Mutating a minibinder against a dinitrogenase iron-molybdenum cofactor protein

Target sequence, possibly one domain of the full protein: MKIAISDAGDGFVAQHFGHCPLFTVIEVDKNKLLSKEVIKNPGHQPGFLPRFLHEKGVNKIVAGGMGQRAINIFEEFNIKVVIGVTGSIDDVIEKILQGTLGEGENLCDH

Starting minibinder, 73 residues: SNNMTASEILREVVRIFDEAGMAYALSGDDRGLEMMARVLRRNGFTDEEVYYVLWIAFDEGNDREIEEYIENR

Predicted complex (target, then binder):
């Protein structure tokens, strides 16, 4: 499973999926981290990012916030959306590996 | 004859999104994006404002955010 995390570039999850400078992309198998890479946001036309991440093989996107139309586009690509996530990138990765991401957090409406 | 209200602009942009904007997002056919941009330009939006409205529409926001931006620009 490949998971993209919206990365603010300062070690923390970005508040906006589309305006983050980076994506931290991890590949996980159950509780094991197989790989981690940081890619630049390609920073071009509106609406491009879901297709870009789909072409990278991303199965899940994690961000602080995202608009409903963006959520719908990700869902058309069969990419699961997790929003309302805050904290450091390293903490989020650990929660993903432990299967606890989203517990005790304030999640936004879709 | 040329100036739509914020609500009229929003309605037309959303209509085009529903008809062609999703296809742009999924396949890269930019006709829907160009049609939405054209509505905004005809109503006096600059290139930067067009980009920002389309960014809200596709990536970030909801209809209320689009309408508020149009009303307050």
């Amino acid at each position: 499973m490949k998971i993209a995390i919206s990365d603010a570039g300062d070690g923390f999850v970005a508040q906006h999926f589309g305006h983050c400078p980076l994506f931290t992309v991890i590949e996980v198998d159950k509780n094991k981290l197989l790989s981690k890479e940081v890619i630049k946001n390609p920073g071009h036309q509106p609406g491009f990012l879901p297709r870009f991440l789909h072409e990278k093989g991303v199965n899940k996107i994690v961000a602080g916030g995202m608009g409903q139309r963006a959520i719908n586009i990700f869902e058309e690509f069969n990419i699961k959306v997790v929003i309302g996530v805050t904290g450091s990138i390293d903490d989020v990765i650990e929660k993903i590996l432990q299967g606890t991401l989203g517990e005790g957090e304030n999640l936004c409406d879709h | 004859s040329n100036n739509m209200t914020a609500s009229e602009i929003l309605r037309e942009v959303v209509r085009i999104f529903d008809e062609a904007g999703m296809a742009y997002a999924l396949s890269g056919d930019d006709r829907g994006l160009e049609m939405m941009a054209r509505v905004l330009r005809r109503n006096g939006f600059t290139d930067e404002e067009v980009y920002y409205v389309l960014w809200i529409a596709f990536d970030e926001g909801n209809d209320r955010e689009i309408e508020e931006y149009i009303e307050n620009r």

The site on the target includes a loop bearing Q45, P46 and G47, the nearby stretch from H16 to H19, and a helical surface presenting R51, R69, I73, E76 and F77. The binder meets it mainly with its first and third helices. Nothing here is measured: the structures are predictions, and the effect of each mutation is inferred from how the modelled interface is rated.

The starting design is the current lead as round 1 tries D63E, which is predicted to be strongly deleterious. Binder D63, in helix 4, forms a salt bridge with target R69, whereas the variant cannot be placed reliably on the target. Glutamate keeps the charge but adds a methylene, so the reach of the side chain may matter.

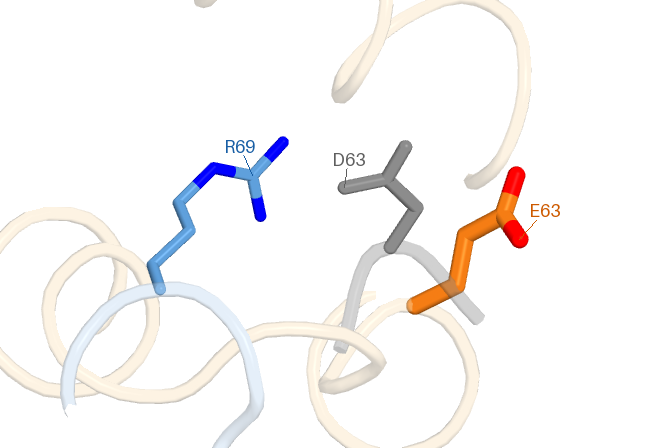
D63E beside target R69, with the variant laid onto the earlier pose, the old side chain in gray, the new one in orange and the target in blue. Throughout, dashed lines are the polar contacts of just the one model drawn; only those that persist from model to model count as bonds in the text.

Round 2 combines G28Y and L33Y, and predicted affinity is lower. Binder G28, in a loop, only grazes target R51, while L33 in helix 2 rests against target Q45. The variant's binding mode is uncertain. Either tyrosine could crowd the interface, or the loop may need glycine's flexibility.

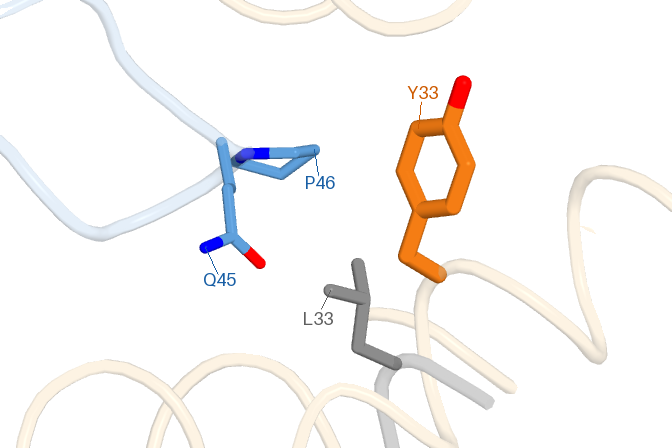
L33Y with target Q45 and P46.

L26S and A57D, in round 3, are expected to hurt badly. Binder L26 lies against target E76 and F77, and binder A57 just reaches target R69; with both replaced, no dependable complex emerges. Serine would give up a hydrophobic contact, and aspartate is a poor helix former that is costly to bury. Either could be responsible.

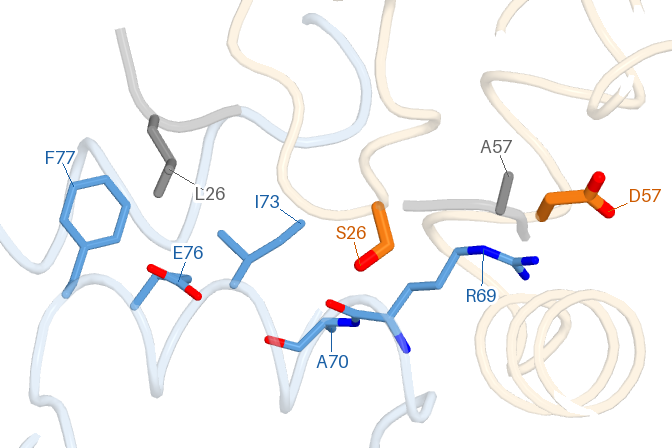
L26S and A57D laid onto the earlier pose, with target R69, I73, E76 and F77.

With F17Y and A25V in round 4, the binder is predicted to bind more weakly. In the current lead, binder F17 leans on target R69, and binder A25 sits against target I73 while its backbone hydrogen-bonds to target R51. The variant's contacts are too uncertain to read. Branched valine may fit poorly in this close helical position, though the pair does not isolate it.

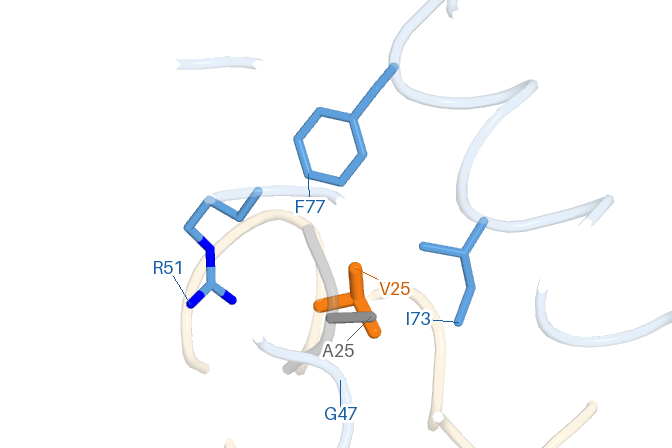
A25V among target G47, R51, I73 and F77.

Round 5 pairs F17Y with A57L, and the combination is predicted to be beneficial. Binder Y17 keeps the ring contact with target R69, and L57 now packs against the same arginine, which alanine hardly reached. Binder E60 loses a backbone hydrogen bond to target G67. Enclosing the arginine's long side chain plausibly explains the gain, although neither mutation can be credited alone. The result also points to valine as the likelier problem in round 4. Both mutations enter the current lead.

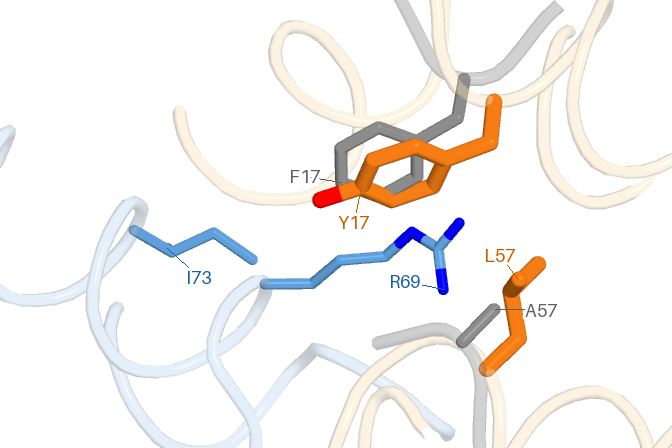
F17Y and A57L with target R69 and I73.

In round 6, L26I is predicted to be neutral. Leucine contacts target E76 and F77, while isoleucine shifts to I73 and E76. Elsewhere, binder A25 and W55 pick up target G47 and H44 respectively, and binder E60 leaves target H16. The patch seems to accept either aliphatic shape, and L26 stays.

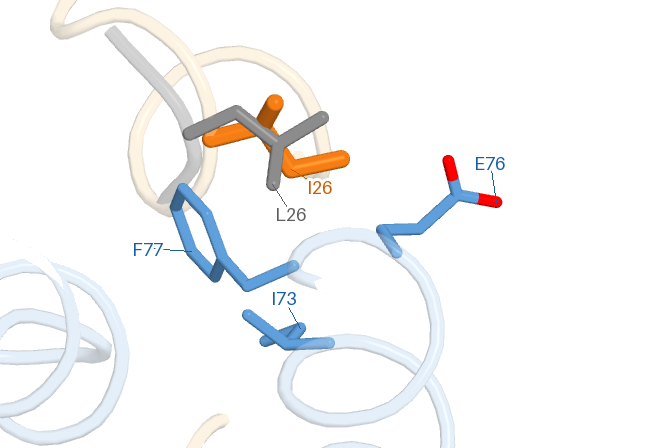
L26I against target I73, E76 and F77.

W55E, in round 7, leaves predicted affinity about the same. The binder's tryptophan rests on target H19, whereas glutamate only brushes target H19 and P46. The large ring apparently contributes little that an acidic side chain cannot make up for. The mutation is not carried forward.

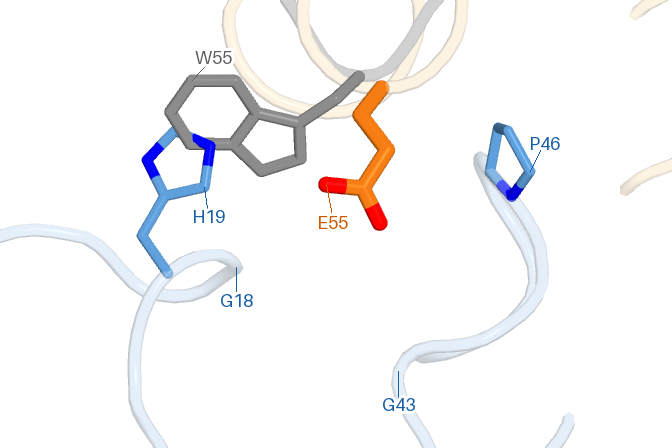
W55E near target G18, H19, G43 and P46.

Round 8 makes the reversion Y17F together with D59L, and predicted affinity is much lower. Binder position 17 still contacts target R69. Binder D59 touches target F17 and hydrogen-bonds to the backbone of target G47 and G67; leucine trades these for packing on target G18 and L49. Binder E60 also loses target H16. Placing a nonpolar group among backbone polar atoms is a likely cost, though the reversion may contribute.

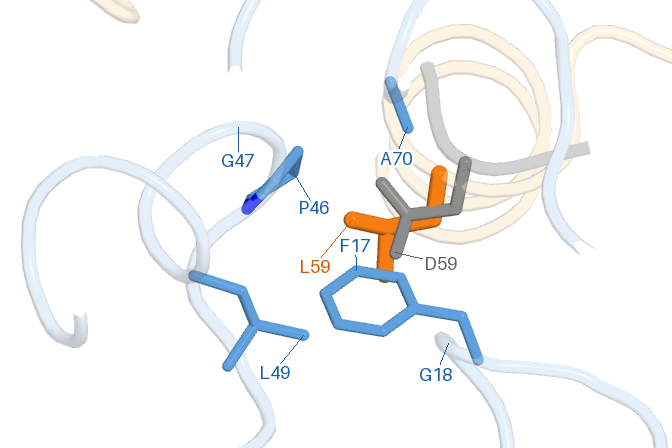
D59L with target F17, G18, G47 and L49.

The round 9 pair, Y17E and M22Y, is expected to hurt. Binder E17 stays against target R69 and adds a salt bridge. Binder M22, however, spans target N72, I73 and E76, and tyrosine keeps only I73. New contacts from binder Y24 to target Q45 and binder W55 to target G18 do not rescue the design. Flexible methionine may follow this helix better than a rigid ring, or the loss of the aromatic at 17 may outweigh the charge pair.

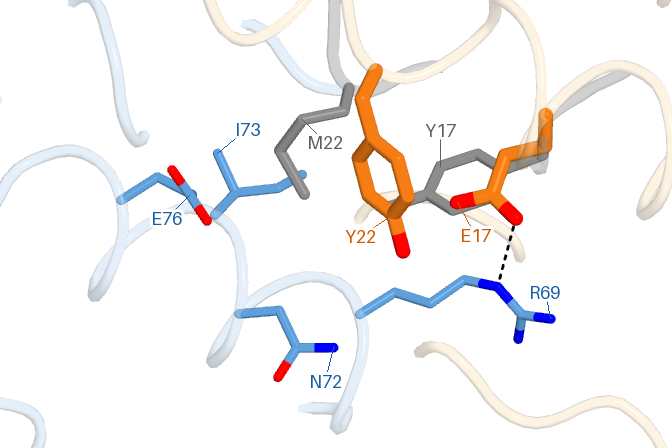
M22Y and Y17E with target R69, N72, I73 and E76.

Round 10 tests D63R, and the variant is predicted to bind far more weakly. The aspartate that pairs with target R69 becomes a like charge, and the binder has no well-defined placement. Repulsion is plausible, but since glutamate also fares badly, the position seems to need aspartate's short length as well as its charge.

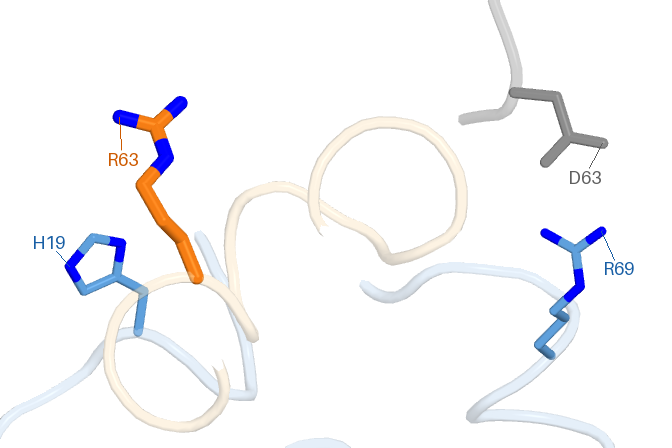
D63R laid onto the earlier pose, with target H19 and R69.

I56E, in round 11, is expected to help. Binder I56 has no consistent partner on the target, whereas glutamate hydrogen-bonds to target H19. Binder Y24 and L33 also gain packing on target P46, and binder W55 on target G43, while binder D59 loses target F17. A carboxylate suits a histidine's polar ring, and recruiting this idle position probably accounts for the gain. The variant becomes the current lead.

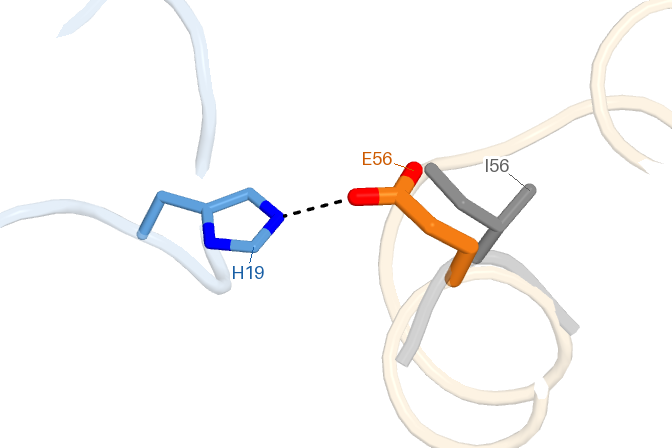
I56E beside target H19.

Round 12 introduces N62D, with essentially no change in predicted affinity. Neither side chain at this binder loop position keeps up a contact with the target, so the added charge presumably has nothing to act on. N62 is retained.

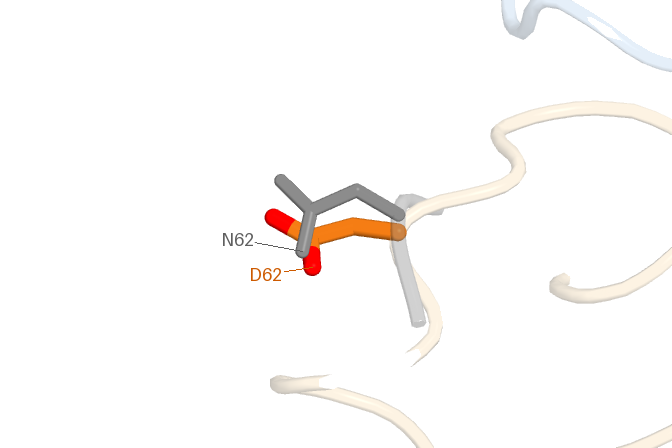
N62D, with no target residue near enough to draw.

Together, E60M and N62S in round 13 are predicted to be highly deleterious. In the current lead, binder E60 lies along target H16 through H19 and hydrogen-bonds to the backbone of target F17 and G18. The variant yields no trustworthy arrangement. Methionine cannot replace a carboxylate as an acceptor for backbone amides, making it the likelier culprit, though serine could alter the binder's loop.

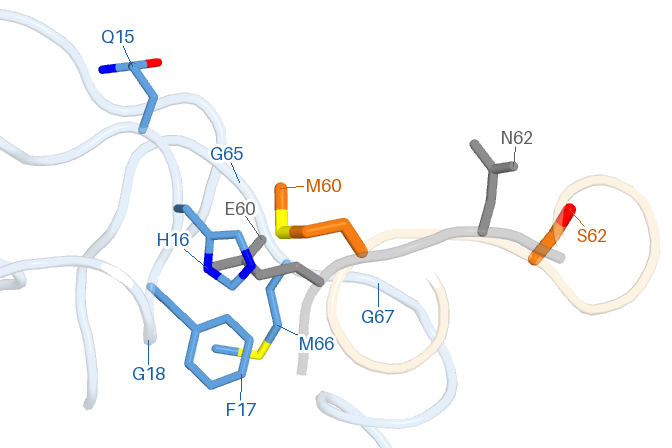
E60M and N62S with target H16, F17, G18 and G67.

Round 14 brings D59E and E60A, and predicted affinity drops. Binder E59 touches target F17 but lacks aspartate's hydrogen bonds to target G47 and G67. Binder A60 merely skims target H16 and G67, giving up glutamate's hold on the target backbone. Both positions lose polar contacts, so both may contribute.

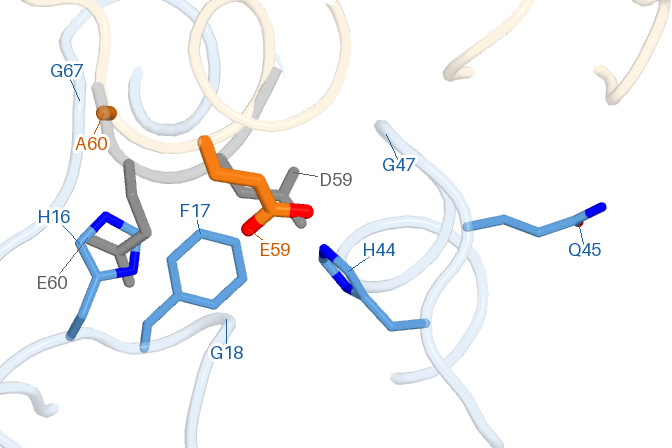
D59E and E60A with target H16, F17, G18, G47 and G67.

On its own in round 15, E60L is predicted to be deleterious. Leucine keeps target H16 and makes a main-chain hydrogen bond to target G67, but the bonds to target F17 and G18 disappear, as does the one from binder D59 to target G47. This single mutation supports the idea that position 60 needs its carboxylate more than its bulk.

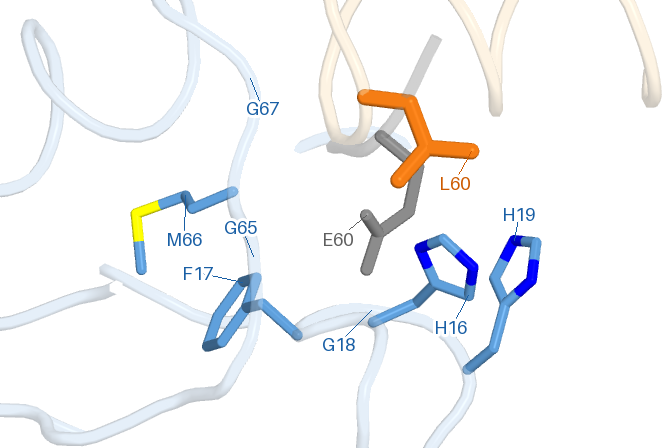
E60L with target H16, F17, G18, H19 and G67.

Round 16 tries L33S, which is expected to hurt severely. Binder L33 rests on target P46, and serine makes no lasting contact. Binder Y24 loses that proline too, and binder E60 loses its packing on target F17. The leucine probably supports a hydrophobic cluster around the proline ring, and may also help hold the binder's helices together.

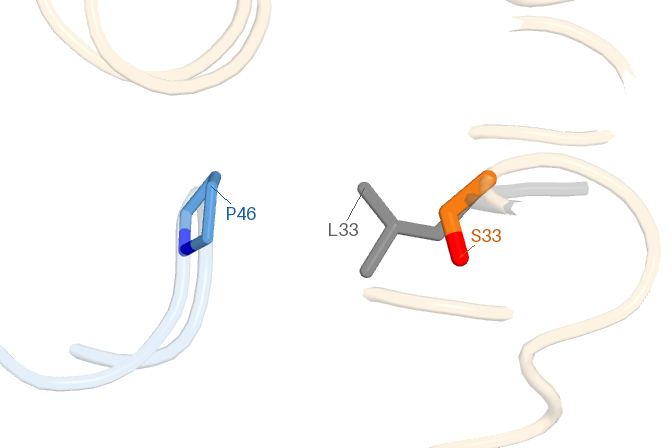
L33S beside target P46.

With W55D and D59N in round 17, the design is predicted to bind more tightly. Binder W55 hydrogen-bonds to the backbone of target G18 and covers target G43 through P46, whereas aspartate makes only glancing contacts. Binder N59 loses the bond to target G47, keeps the main-chain bond to target G67 and settles against target F17 and G18. Binder F58 gains target I73, while binder E60 loses packing on target F17, G18 and H19. The contacts do not clearly explain the gain, and neither mutation is tested alone. Both join the current lead.

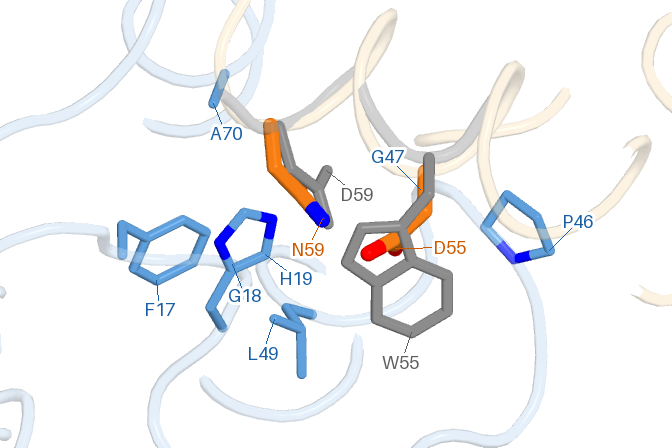
D59N and W55D with target F17, G18, H19, P46 and G47.

In round 18, L26F lowers predicted affinity. Phenylalanine touches target E76 and F77 just as leucine does, but binder L33 loses target P46 while binder E60 regains target H19. The larger ring may shift the binder enough to loosen its fit around the proline. L26 is kept.

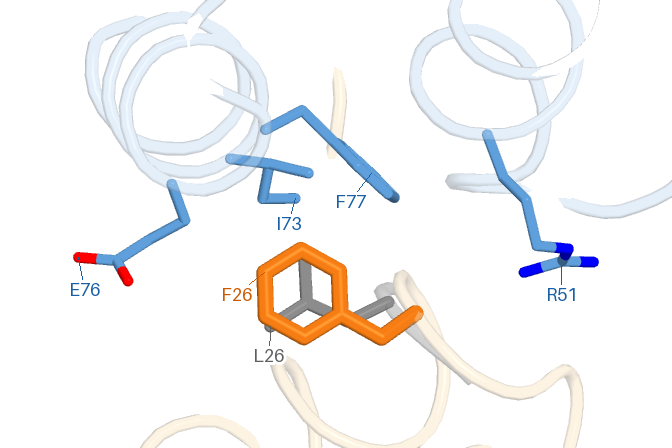
L26F with target R51, I73, E76 and F77.

The best design overall is that of round 17, carrying F17Y, W55D, I56E, A57L and D59N. It is predicted to bind much more tightly than the start, and its interface is modelled with confidence.

Final sequence: SNNMTASEILREVVRIYDEAGMAYALSGDDRGLEMMARVLRRNGFTDEEVYYVLDELFNEGNDREIEEYIENR

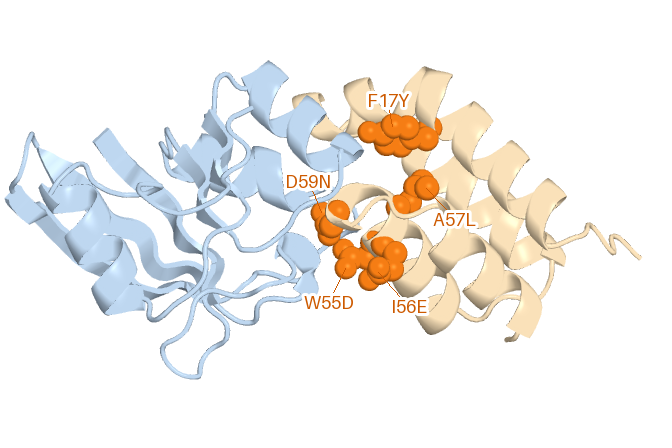
The final complex, with the target in pale blue, the binder in pale orange and the side chains that differ from the start as orange spheres.

The predictions favor a binder that covers two nonpolar features of this target. Target P46 is surrounded by binder Y24, L33, Y51, L54 and F58, of which only L33 is probed, and there a small polar replacement is very costly. The target helix around I73 takes binder M22, A25 and L26, where the preference appears to be a flexible chain at 22, a small one at 25 and a medium aliphatic one at 26. Target R69 is best met by an aromatic at binder 17, leucine at 57 and specifically aspartate at 63.

Along target H16 to H19, the predictions favor polar partners: glutamate at binder 56 for H19, glutamate at 60 for the backbone, and a short polar residue at 59, with asparagine favored alongside D55. Binder positions 55 and 62 tolerate an acid. The changes to avoid are lengthening or reversing the charge at 63, making 60 nonpolar, putting serine at 33 and enlarging 26 to phenylalanine. Paired mutations also suggest, less firmly, avoiding leucine or glutamate at 59 and added bulk at 22, 25, 28 and 33.